Shaping a three-helix minibinder against an MPN domain protein

The target is an MPN domain-containing protein from Sphingomonas haloaromaticamans: MGEWPEVIEILAACREAMLAAASEEVREQPVLANWSSLTTYLQISMSSLTSEQFRALFLDCRNRLISDDMIWNGTLTTTHFNVRDIIVRSIDICAAAVIVAHNHPSGDATPSRADIIATRMLSQALSTVDVNLHDHVIVCRGQSYSLKGNGLM

The starting binder has 65 residues: SLYKRAFKRFKKVVDRKPKKVQEIAYKIVKAMADYRKKNAVTRVEKAVAKALEQSADYLEEKLNQ

Backbone model:
Amino acid sequence: MGEWPEVIEILAACREAMLAAASEEVREQPVLANWSSLTTYLQISMSSLTSEQFRALFLDCRNRLISDDMIWNGTLTTTHFNVRDIIVRSIDICAAAVIVAHNHPSGDATPSRADIIATRMLSQALSTVDVNLHDHVIVCRGQSYSLKGNGLM
Amino acid sequence: SLYKRAFKRFKKVVDRKPKKVQEIAYKIVKAMADYRKKNAVTRVEKAVAKALEQSADYLEEKLNQ
């Protein structure tokens, strides 16, 4: 009972080492060429979060990860990213493509209608600056859902 | 490297904990490491499995001291 908080500290540090190892691999390999690698990375970093978090993965022209940005977190609505901020960031770091991801703490990776609409708006906006939105991935424990793979972008 | 920094931090966290805490954590981390080592296929999955294995090995070393 009294030991559990300190055990959790060790497990959290272990998770950070796992995430760092995964992160080094996704920076060395084309992310889009390996769905299993992408989903392993996202599952480690996001699937057990207790609140919703949105991430933007910025990719170079060879589809290697330039930056992984947390663009929003909280318990408010299901779609919380600011399209302007993603566009500005993509231009600033010369990204050729973006993948966005968020988690559903509920355990259901099904996208909401708001998720779908926001994804299409983001894709359209990014295309005006020649940046491709490759996918929107929703994660929960043990499940990953690709909007692109399900024809919703 | 990102991993070397994170693993160094992991070791510091472990070193500060009583052996009872280290033992409980070892059982959990070892089970996770064994599962992922058995099931890892991709480079990313193998890197994660190796990180867990090294974490379990460090905990085992501390418990044997």

The site is mostly helical. The binder's first two helices cover a stretch of the target from E3 to E24, where nonpolar residues such as V7, I10, C14 and M18 lie among glutamates. Its third helix reaches target M18, A22, E25, S36, S37, T40 and I44. All structures and effects here come from computer predictions of the interface, and none has been confirmed by experiment. Each design is built on and compared with the current lead, initially the starting binder.

Design 1 combines K17I, R36Q, E45A and V48F. Binder K17 forms salt bridges with target E6 and E9, R36 touches M18, E45 hydrogen-bonds to S36, and V48 rests against M18, A22 and I44. The prediction is essentially unchanged, so the lead stays. I17 keeps nonpolar contact with target E6 and I10, Q36 and A45 largely let go, and F48 still covers M18 and I44. The lost polar interactions may be worth little, as is common near solvent, although the mutations could offset one another.

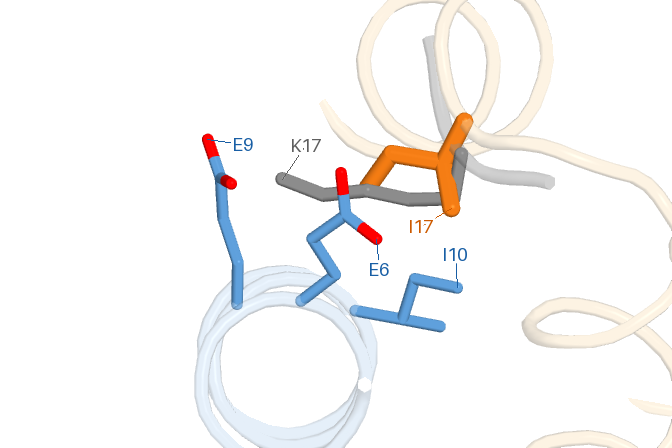
K17I beside target E6, E9 and I10, with the old side chain in gray, the new one in orange and target residues in blue. Here and below, any dashes link polar atoms that lie close in one sampled model; the description keeps to bonds found in a majority of the models.

Design 2 carries V44A alone. Binder V44, early in the third helix, sits among target A22, E25, S37 and T40. There is no clear predicted change, and the mutation is set aside. Alanine keeps these contacts except A22, while binder E45 loses its hold on S36 and T40. Valine's extra methyl groups seem dispensable here.

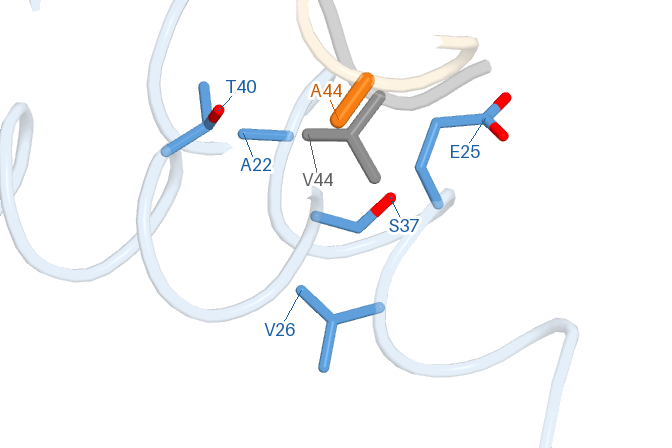
V44A with target A22, E25, V26, S37 and T40.

Design 3 makes V21K in the second helix, where the valine touches target E3, E6 and V7. It comes out level with the current lead and is not kept. The lysine reaches target W4 and pairs with E6, but binder K17 loses its own bridge to E6. One salt bridge has probably just replaced another.

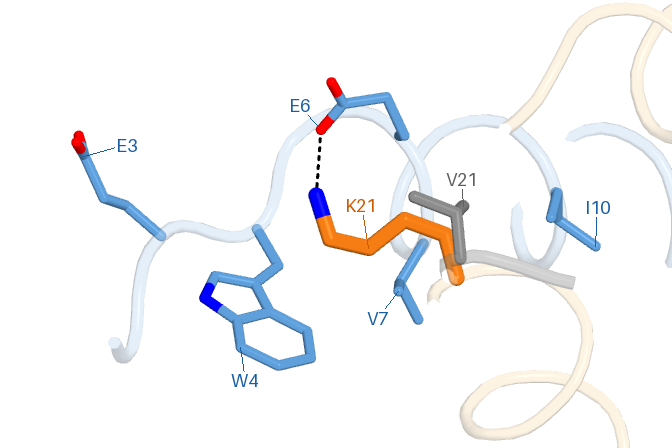
V21K with target E3, W4, E6, V7 and I10.

Design 4 brings together S1T, I24L, V48S and A51K. Binder S1 hydrogen-bonds to target E24, I24 lies on E3 and V7, V48 covers the M18 patch, and A51 only grazes A17, M18 and A21. The result is a predicted loss. L24 preserves the old contacts and K51 leans on target A21, but T1 and S48 scarcely reach the target, and binder V44 slips off S37 and T40. A small polar serine is a poor cover for methionine, so V48S is a plausible cause, though it is not tested alone.

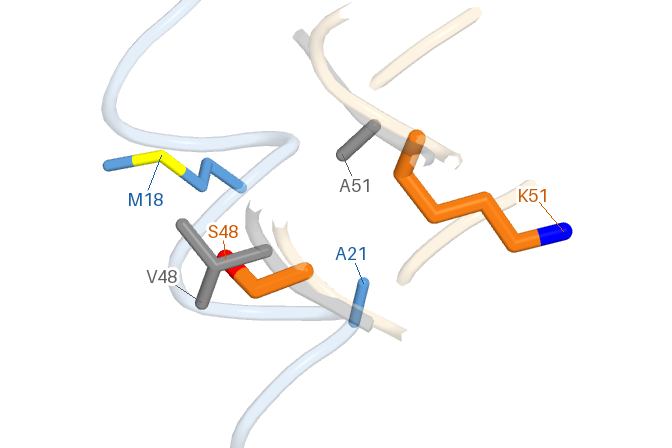
V48S and A51K near target M18 and A21, with the old binder laid onto the new pose.

Design 5 has L2E, F7M, E45L and L52Y. Binder L2 contacts target E24, F7 brushes A17, E45 meets S36 and T40, and L52 lies against M18. The predicted effect is neutral, and the lead is retained. E2 keeps the backbone hydrogen bond to target E24, L45 still touches T40, and Y52 spans C14 and M18. Position 52 apparently has room for an aromatic ring, and the bond from position 45 to S36 again looks expendable.

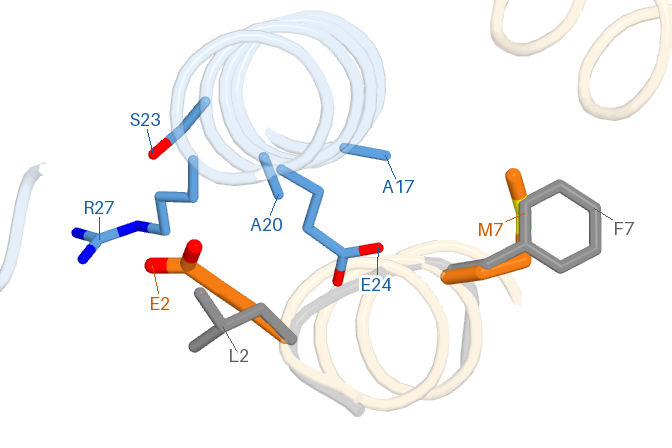
L2E and F7M with target A17, A20, S23, E24 and R27.

Design 6 introduces F10K, Q22F, R43K and V44G. Binder F10 rests on target A13 and C14, Q22 is at the fringe of I10, R43 pairs with E25, and V44 fills the spot between A22 and T40. A large predicted loss follows. The binder cannot be placed with confidence, so there are no new contacts to read. Lysine at 10 would bring charge onto a nonpolar surface, and glycine at 44 could loosen the helix, but neither explanation is isolated.

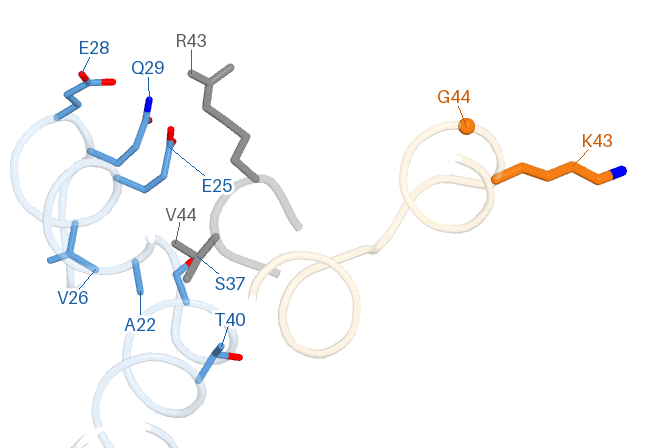
V44G and R43K laid onto the earlier pose, with target A22, E25, V26, E28, Q29, S37 and T40.

Design 7 consists of L2A, K4E, A6P and T42D. Binder L2 contacts target E24, K4 has no steady partner, A6 touches A17, and T42, in the loop before the third helix, skims N34, S36 and S37. This gives a predicted gain, and the design becomes the current lead with all four mutations. D42 hydrogen-bonds to target S36 and T40, and P6 touches A20 as well as A17. Meanwhile the binder's N-terminus gives up hydrogen bonds to E24, and E45 releases S36. Aspartate is a good acceptor for serine and threonine hydroxyls, and proline is often tolerated near the start of a helix. Either or both may help, but the credit belongs to the set.

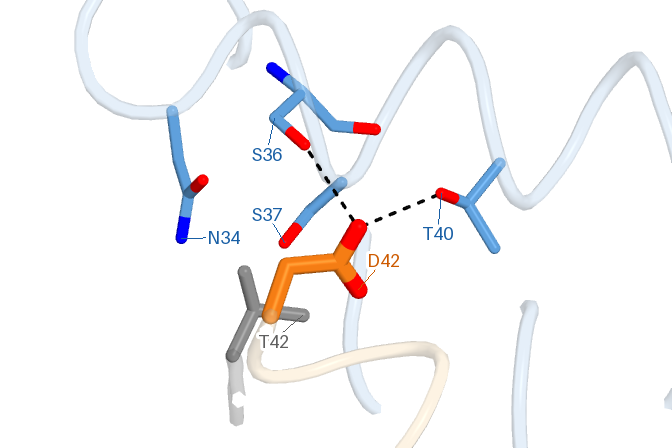
T42D with target N34, S36, S37 and T40.

Design 8 applies F7L, V44I, V48I and L52R to this lead. Binder F7 is marginal at target A17, V44 sits by A22, E25, S37 and T40, and V48 and L52 share M18. The predicted loss is large, and no reliable complex emerges. The isoleucines may crowd the third helix's contact face, or arginine may sit badly against M18, though without a structure both remain guesses.

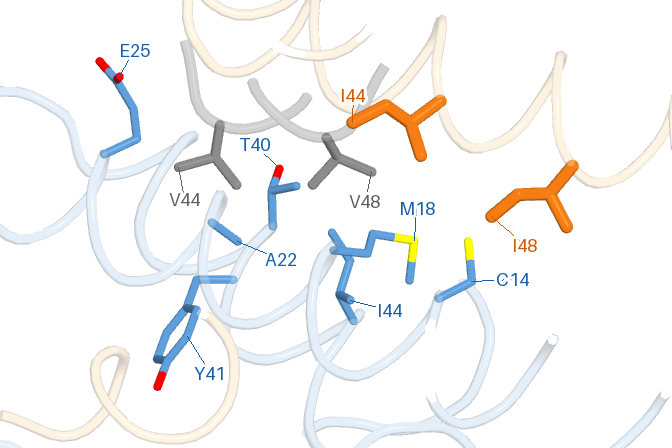
V44I and V48I laid onto the earlier pose, with target C14, M18, A22, E25, T40, Y41 and I44.

Design 9 tests A2R, D42T, R43Y and V48G. Binder A2 hardly meets the target, D42 bonds to S36 and T40, R43 pairs with E25, and V48 touches M18 and A22. Here the lead is kept, as the variant shows a large predicted loss. The modelled pose shifts: T42 moves to target I93, Y43 reaches L65 and I66, and V44 leaves E25, S37 and T40. G48 has almost no contact, and R2 comes near the like charge of target R27. Removing polar anchors and nonpolar packing together probably unseats the third helix.

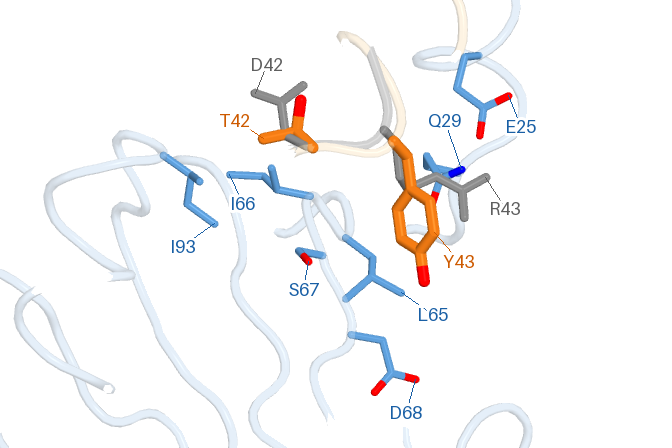
R43Y and D42T with target E25, Q29, L65, I66, S67, D68 and I93, the old binder laid onto the new pose.

Design 10 is the single mutation E45M, at a residue that now touches only target T40. The prediction holds steady, and glutamate stays. Methionine extends to target I44, while binder D42 loses its bond to S36. With alanine and leucine also tolerated in earlier combinations, position 45 appears undemanding.

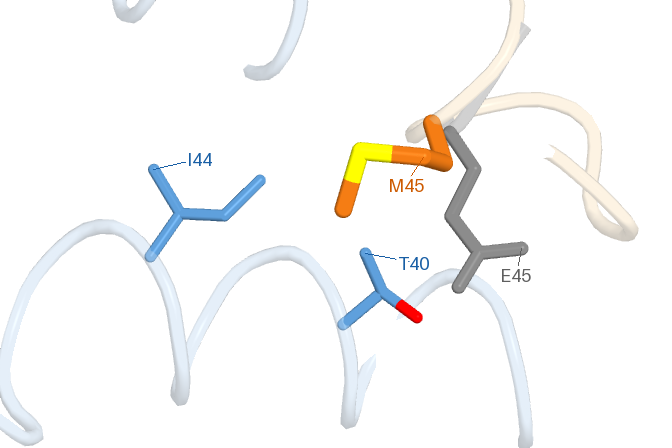
E45M with target T40 and I44.

Design 11 makes K17R, at the binder loop residue that bridges target E6 and E9. Neither a gain nor a loss is predicted, so lysine remains. Arginine forms the same bridges, while neighbouring binder R16 loses its own to E9. The two basic side chains seem interchangeable here.

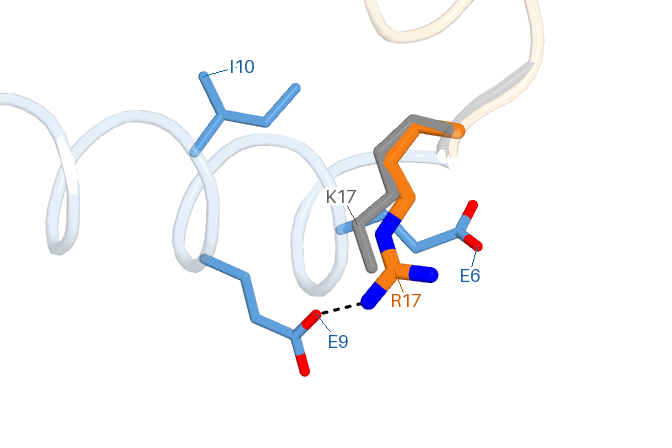
K17R with target E6, E9 and I10.

Design 12 combines P6F, D42L, A47W and V48F. Binder P6 lies on target A17 and A20, D42 bonds to S36 and T40, A47 touches E25, and V48 meets M18 and A22. The combination brings a large predicted loss. F6 adds contact with target E16, F48 reaches I44 and W47 stays on E25, but L42 cannot make the aspartate's hydrogen bonds. Their absence, or the combined bulk, may outweigh the added packing. V48F was tolerated in design 1, so its size alone is an unconvincing explanation.

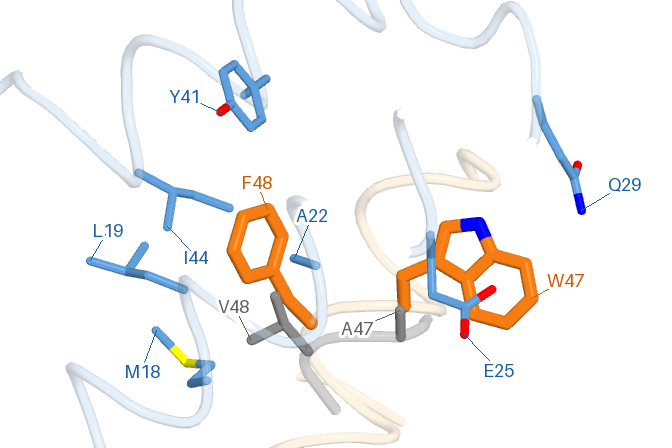
V48F and A47W with target M18, L19, A22, E25, Q29, Y41 and I44.

Design 13 contains Y3M, R16N, I28W and V44Q. Binder Y3 covers target A17 and A21, R16 pairs with E9, I28 sits on W4 and L11, and V44 occupies its place beside S37 and T40. Again the predicted loss is large. M3 retains only target A17, W28 only W4 and Q44 only A22, while N16 disengages and binder D42 leaves S36. Glutamine may be too long for position 44, but contacts thin out on all three helices.

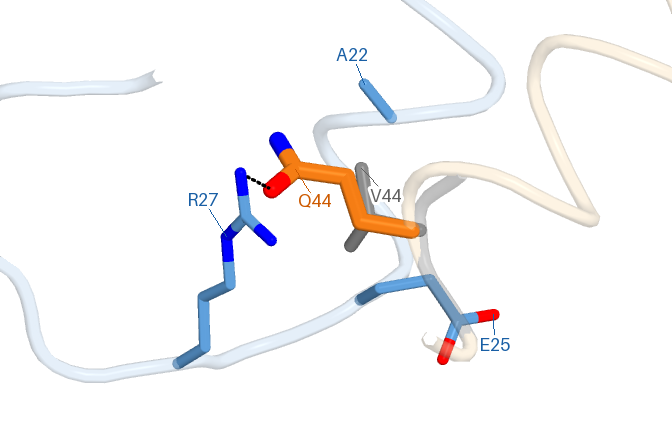
V44Q with target A22, E25 and R27, the old binder laid onto the new pose.

Design 14 carries V14R, D42Q, R43Q and V44L. Binder V14 touches target I10, while residues 42 to 44 engage E25, S36, S37 and T40. The outcome is a large predicted loss, with no dependable placement of the binder. The mutations put charge beside nonpolar I10, remove the partner of E25 and enlarge positions 42 and 44, any of which could contribute.

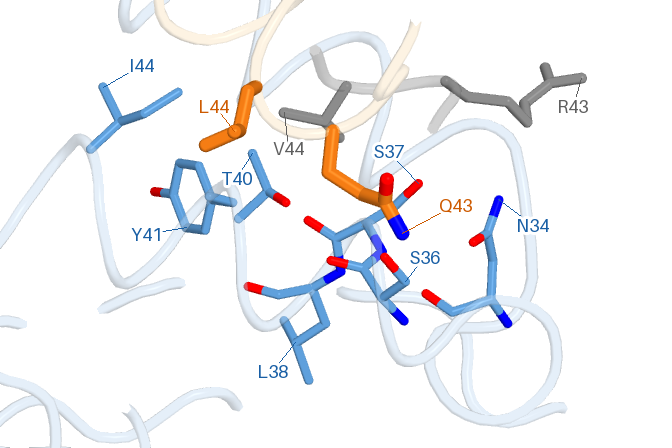
V44L and R43Q laid onto the earlier pose, with target N34, S36, S37, L38, T40, Y41 and I44.

Design 15 returns to V44A, now on the lead from design 7, where the valine still contacts target A22, E25, S37 and T40. It yields a predicted gain and becomes the current lead. A44 touches A22, S37 and T40 and makes a backbone hydrogen bond to S37. Binder D42 also bonds to S37, and A47 picks up A21. The smaller side chain may let the helix settle closer once D42 is present. Because the same mutation was neutral in design 2, its benefit appears to depend on the surrounding sequence.

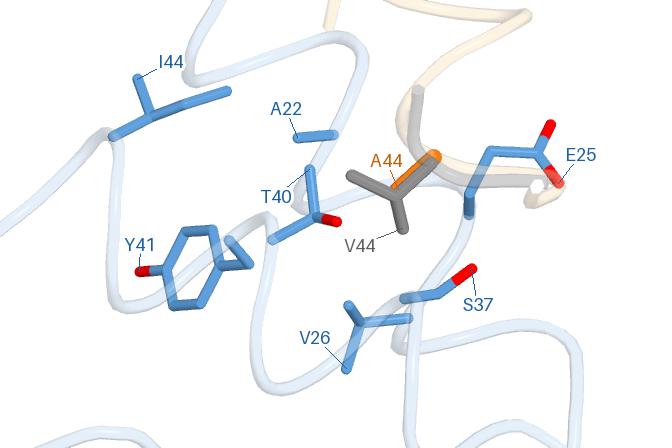
V44A with target A22, E25, V26, S37, T40, Y41 and I44.

Design 16 makes K50N, at a third-helix residue with no lasting target contact. The prediction barely moves, and the lead stands. Asparagine finds no partner either, which probably explains the indifference.

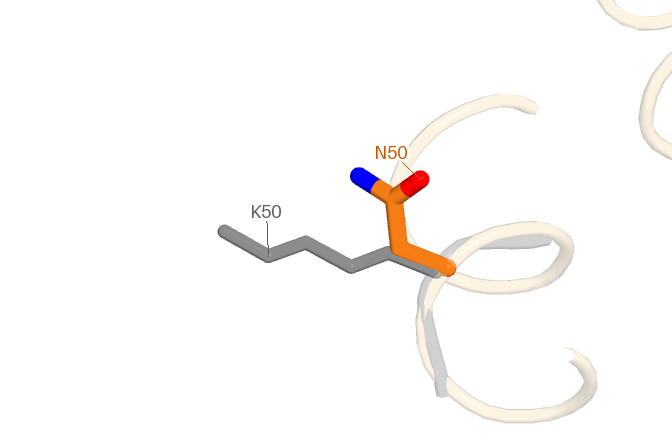
K50N, with no target residue close enough to be drawn.

The best design overall is design 15, which carries L2A, K4E, A6P, T42D and V44A. It is a predicted gain over the start, and its interface is modelled with confidence: SAYERPFKRFKKVVDRKPKKVQEIAYKIVKAMADYRKKNAVDRAEKAVAKALEQSADYLEEKLNQ

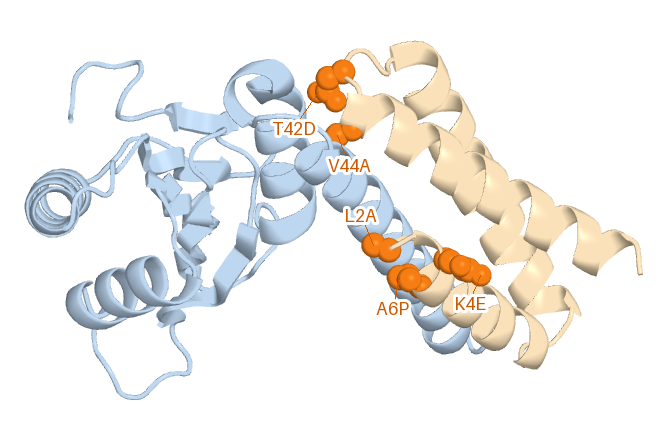
The final complex, with the target in pale blue, the binder in pale orange and side chains that differ from the start as orange spheres.

For this target, the predictions favor a nonpolar binder face with polar anchors at its edges. Binder Y3, P6, F10, V13, V14, V21, I24, A25, I28 and V29 cover the target's helical stretch from E3 to A21, although most are never tested singly. Basic residues complement the glutamates, with binder R43 at E25 and K17 at E6 and E9, but the bridges from position 17 appear optional.

The clearest preference lies where the third helix begins: aspartate at binder position 42 to accept hydrogen bonds from target S36, S37 and T40, together with a small alanine at 44. Positions 48 and 52 are best kept hydrophobic over target M18, while 45 and 50 tolerate change. The predictions discourage glycine or anything larger than valine at 44, serine or glycine at 48, and charge at 10, 14 or 52, with the caution that each of these appears only alongside other mutations.